Student: The target is a DUF2147 domain-containing protein from Sphingomonadaceae.

Target sequence: MNRKLLTKTMAVMLAALALSPAASQAQSVNTDGDHNAGQVMGTWINPRGTVKVQTGDCGTNLCGRVVWAAPAAEADARGSGVGQLIGTELLRDYRAAGTGHYQGTVYVPDMGRTFYSTIDQRDPNDIRISGCILGGLLCKSQDWHRV

Starting minibinder: DDDDDNGGFFFFLDASKREYSSVFKLLELKKQGLGPNSKKFKKALKTLKKYSNKKDFEKVKKYILKQ

All structures and binding effects here are computed predictions, not measurements.

I only have budget for variants that improve binding. Does the binder substitution Y20→F qualify?

Tutor: It qualifies; predicted binding goes up. Tyrosine, in the binder's first helix, hydrogen-bonds to the target backbone at G131, L138 and K140. Phenylalanine loses those bonds but still rests against target F115, I133, L138 and K140, suggesting that the ring matters more than the hydroxyl. This becomes the parent sequence.

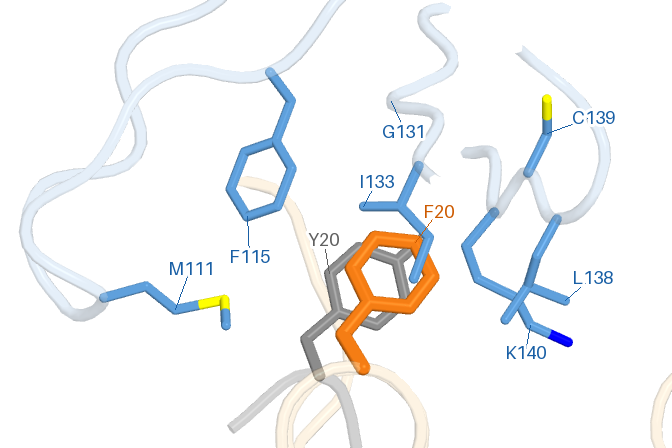
Y20→F, old side chain gray and new orange, with target residues including F115, I133 and L138 in blue. Dashes in these pictures mark polar contacts in a single prediction; the text goes by what most predictions agree on, which may be fewer bonds.

Student: Consider D4→N + F10→I + D56→N. Does it raise, lower or preserve binding?

Tutor: It raises predicted binding. In the binder's N-terminal loop, N4 gains a hydrogen bond to target D143, while I10 sheds phenylalanine's packing but keeps its backbone bond to target N46. In the third helix, N56 stays against target L138 without the salt bridge to K140. No substitution can be credited alone, and all three join the parent sequence.

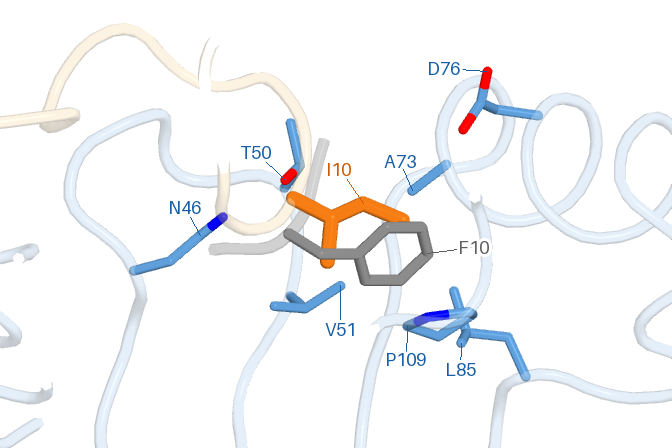
F10→I with target N46, V51, A73 and L85.

Student: Is N6→D + G7→D + F9→Y predicted to improve on the parent sequence?

Tutor: No, it is a step backward. Binder position 6 trades hydrogen bonds with target D143 for backbone bonds to S141 and Q142, and binder N4 also loses its bond. D7 adds contact with target P47, and Y9 exchanges target A73 for R48. This step cannot separate their effects.

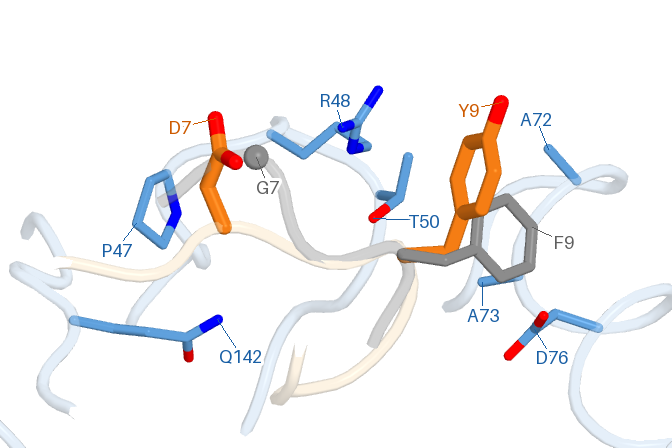
F9→Y and G7→D near target P47, R48 and D76, with the old binder overlaid on the new pose.

Student: Summarise the binding consequence of F20→Y.

Tutor: Predicted binding is essentially unaltered. The hydroxyl restores the bonds to the target backbone, with the same packing partners. Burying a polar group may cost about what those bonds repay, though the contacts don't explain why phenylalanine was preferred earlier. F20 stays.

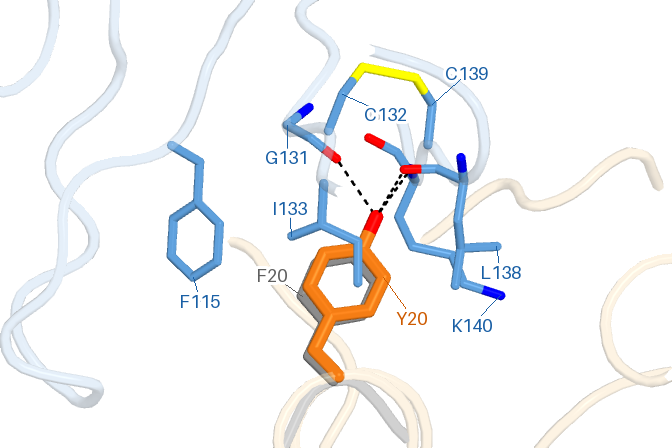
F20→Y beside target G131, L138 and K140.

Student: My colleague thinks F12→N binds more poorly than the parent sequence. Is that true?

Tutor: Yes, it is predicted to bind far more poorly. Binder F12 nestles among target V108, M111, F115, G131 and K140, whereas asparagine only grazes D110. A small polar side chain probably cannot fill this largely hydrophobic site.

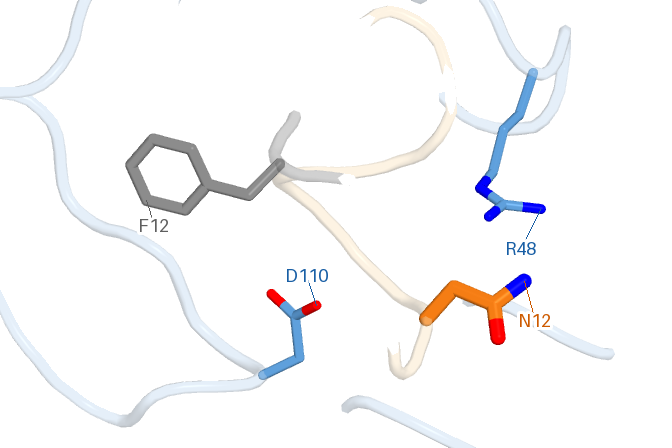
F12→N near target R48 and D110, with the old binder overlaid on the new pose.

Student: Does F11→W + E19→M + L27→R earn a place in my budget?

Tutor: It doesn't; predicted binding is flat. W11 keeps target V108 and I129 and reaches further hydrophobic residues, including L91 and W144. M19 loses the salt bridge to target K140, and R27 leans on target L134, which leucine only brushed. Gains and losses may cancel, and the parent sequence stands.

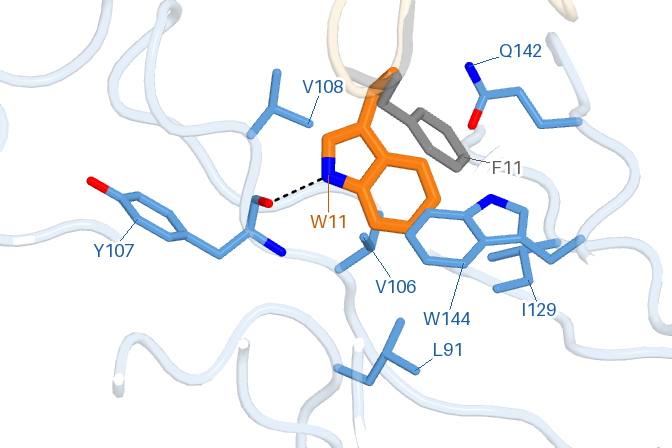
F11→W among target L91, V108, I129 and W144.

Student: Consider F9→L + F11→E + S16→D. Does binding rise, fall or hold?

Tutor: It falls sharply in the prediction, and the binder shifts. E11 leaves target V108 and I129 for a salt bridge with R48, L9 moves to target L85 and P109, and position 16 loses target K140. Placing a charge at a hydrophobic anchor is a plausible cause, but it isn't isolated.

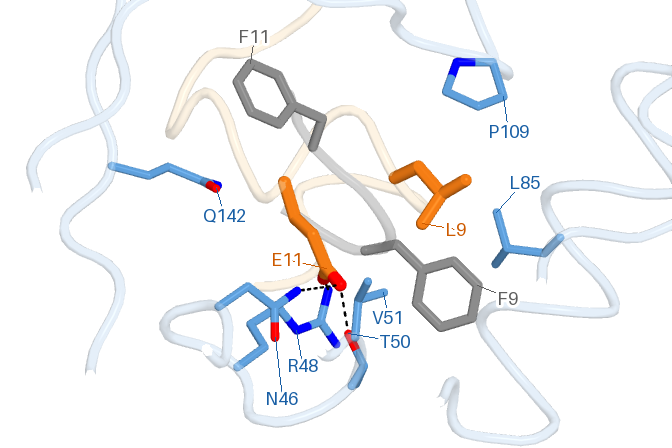
F9→L and F11→E near target R48, L85 and P109, with the old binder overlaid on the new pose.

Student: Is S16→N + F20→L + K59→Q expected to be an improvement?

Tutor: No, it is a large setback, again with a shifted pose. L20 touches target M111 instead of the patch around F115 and I133. N16 loses target K140, and Q59 loses lysine's hydrogen bond to the backbone of target L137. The missing ring may matter, although any of these could contribute.

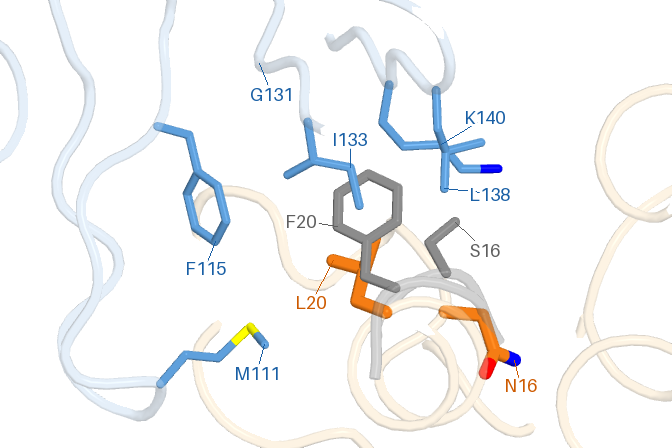
F20→L and S16→N with target M111, F115, I133 and K140.

Student: Summarise what F24→R does to binding.

Tutor: Modelled binding is about the same. Binder F24 lies against target R113 and I133; arginine keeps only R113, despite their like charges. The position seems tolerant, but F24 is retained.

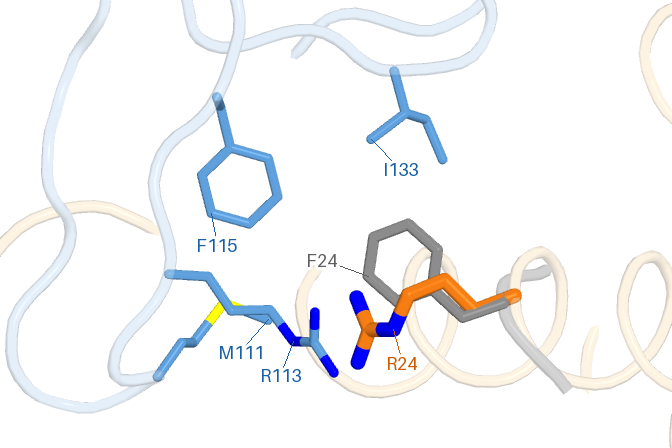
F24→R beside target R113 and I133.

Student: Is D5→Y weaker than the parent sequence, as my colleague suspects?

Tutor: Yes, it is predicted to be much weaker. Binder D5 lies against target K140 and bonds through its backbone to S141 and Q142. Tyrosine makes no lasting contact, and binder D3 and N4 lose theirs too. The bulky ring probably dislodges this stretch from the target strand.

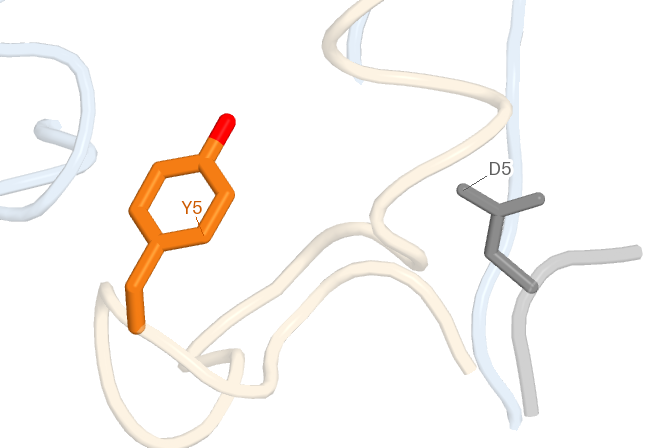
D5→Y, with the old binder overlaid on the new pose and no target residue close enough to draw.

Student: Does F12→Q + K17→H + V60→W qualify for my budget?

Tutor: It doesn't; predicted binding drops steeply. In the parent sequence, F12 fills its hydrophobic site, K17 pairs with target D110, and V60 touches target L134 and L138. The variant cannot be placed reliably, so its contacts are unknown. The result fits F12→N without clearing the other substitutions.

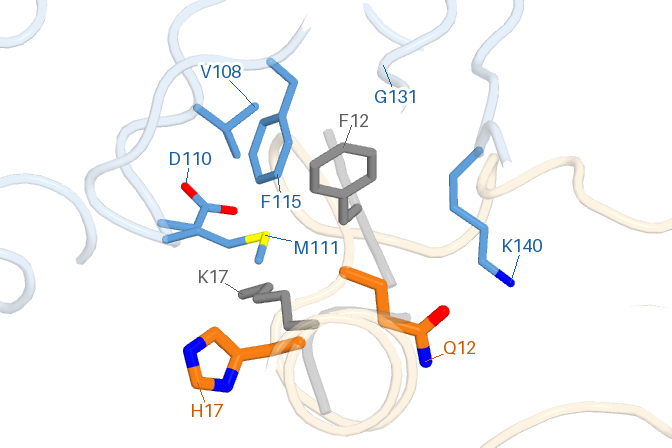
F12→Q and K17→H with target V108, D110, M111 and F115.

Student: Consider F9→R + F11→V + F12→A. Does it raise, lower or preserve binding?

Tutor: It lowers computed binding. R9 gains a salt bridge to target D76 but sits near the positive R48. V11 loses target I129 and S130, and A12 retains packing only with target M111. New backbone bonds to target D110 apparently don't compensate.

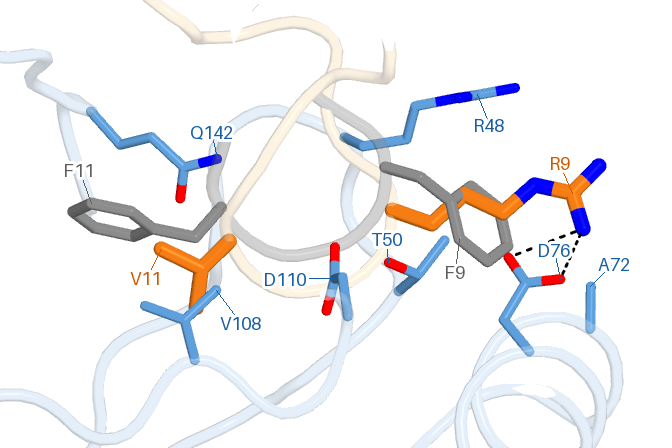
F9→R and F11→V with target R48, D76 and V108.

Student: Is G8→Q predicted to improve on the parent sequence?

Tutor: No, it does worse. Glycine only skims target R48 and Q142, and glutamine finds no stable partner, while binder N4 and D5 lose contacts with the target strand. Glycine may permit a backbone shape that keeps the loop seated.

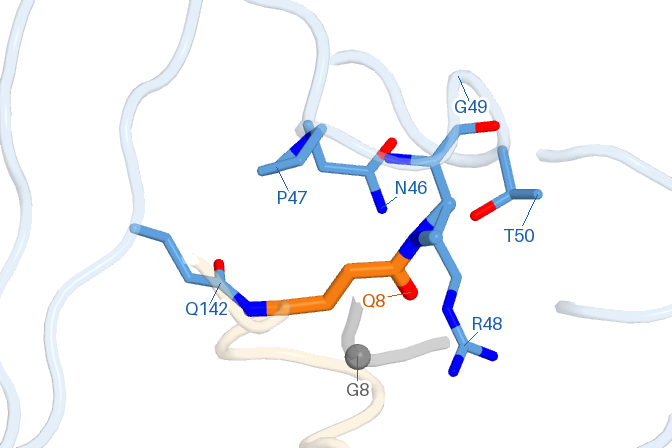
G8→Q near target R48 and Q142.

Student: Summarise the consequence of D1→A + F11→S + S21→D.

Tutor: Predicted binding is reduced. A1 loses the salt bridge to target R128. S11 hydrogen-bonds to target D110 but gives up I129 and S130, and position 21 still hardly reaches target M111. Either the lost charge pair or the lost packing could be responsible.

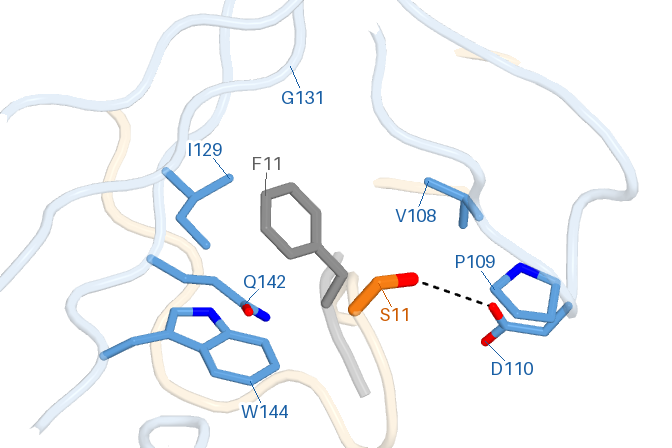
F11→S with target V108, D110 and I129.

Student: My colleague expects F9→Y alone to weaken binding. Does it?

Tutor: Yes, the prediction agrees. Tyrosine gains a hydrogen bond to target R48 but stops packing against T50, and binder D5, N6 and F11 each lose contact. Accommodating the hydroxyl may disturb the loop.

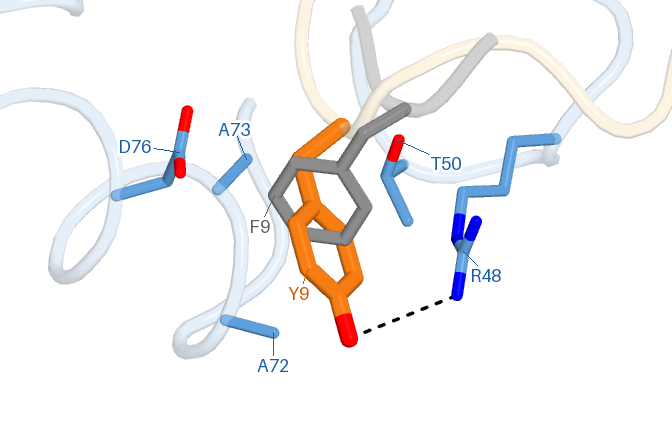
F9→Y beside target R48, T50 and D76.

Student: Does F9→L qualify as an improvement?

Tutor: It doesn't; predicted binding is flat, so F9 stays. Leucine keeps the backbone bonds and the packing against target T50, A72, A73 and D76, and adds R48. A ring seems unnecessary here, so the earlier drop with F9→L probably involved F11→E, S16→D or the combination.

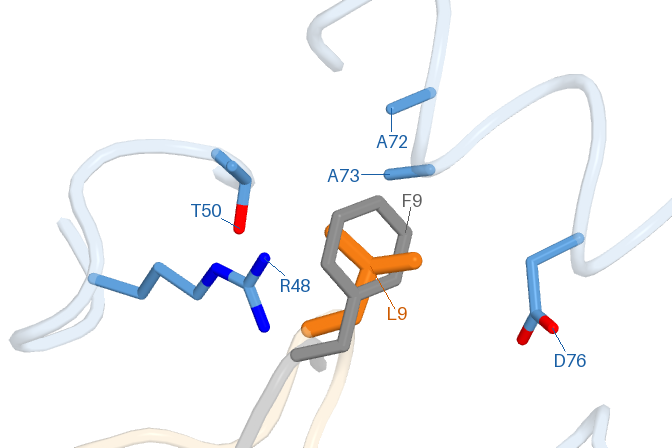
F9→L beside target T50, A72, A73 and D76.

Student: Which design is best overall?

Tutor: The one carrying D4→N + F10→I + Y20→F + D56→N. It is predicted to bind far better than the start, with a confidently modelled interface.

Final sequence: DDDNDNGGFIFFLDASKREFSSVFKLLELKKQGLGPNSKKFKKALKTLKKYSNKKNFEKVKKYILKQ

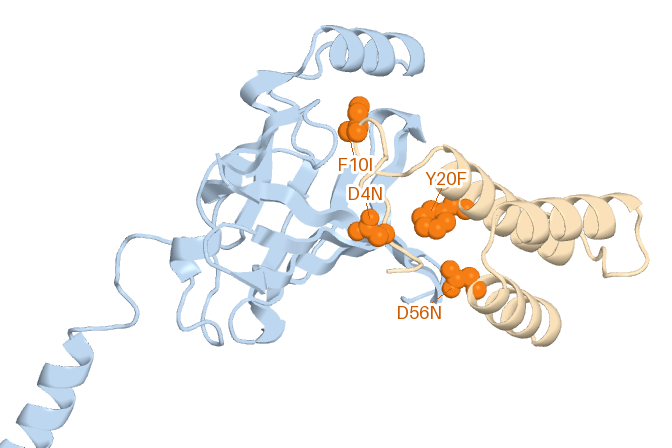
The final complex, target pale blue and binder pale orange, with side chains that differ from the start as orange spheres.

Student: What does this target want from a binder?

Tutor: The predictions favor large hydrophobic side chains at binder positions 11, 12 and 20, covering target V108, F115, I129 and I133. The evidence is clearest for F12; the rings at 11 and 20 were removed only alongside other substitutions. Position 20 takes phenylalanine or tyrosine, position 9 prefers phenylalanine or leucine to tyrosine, and position 24 tolerates arginine. Binder V23, V60 and Y63 cover the area around target L134, though none was tested alone.

They also favor a loop lying along target K140 to D143, with aspartate at binder position 5 and glycine at 8. Avoid added bulk at those two positions, and small or polar replacements for the aromatic anchors, even when these offer a new hydrogen bond or salt bridge.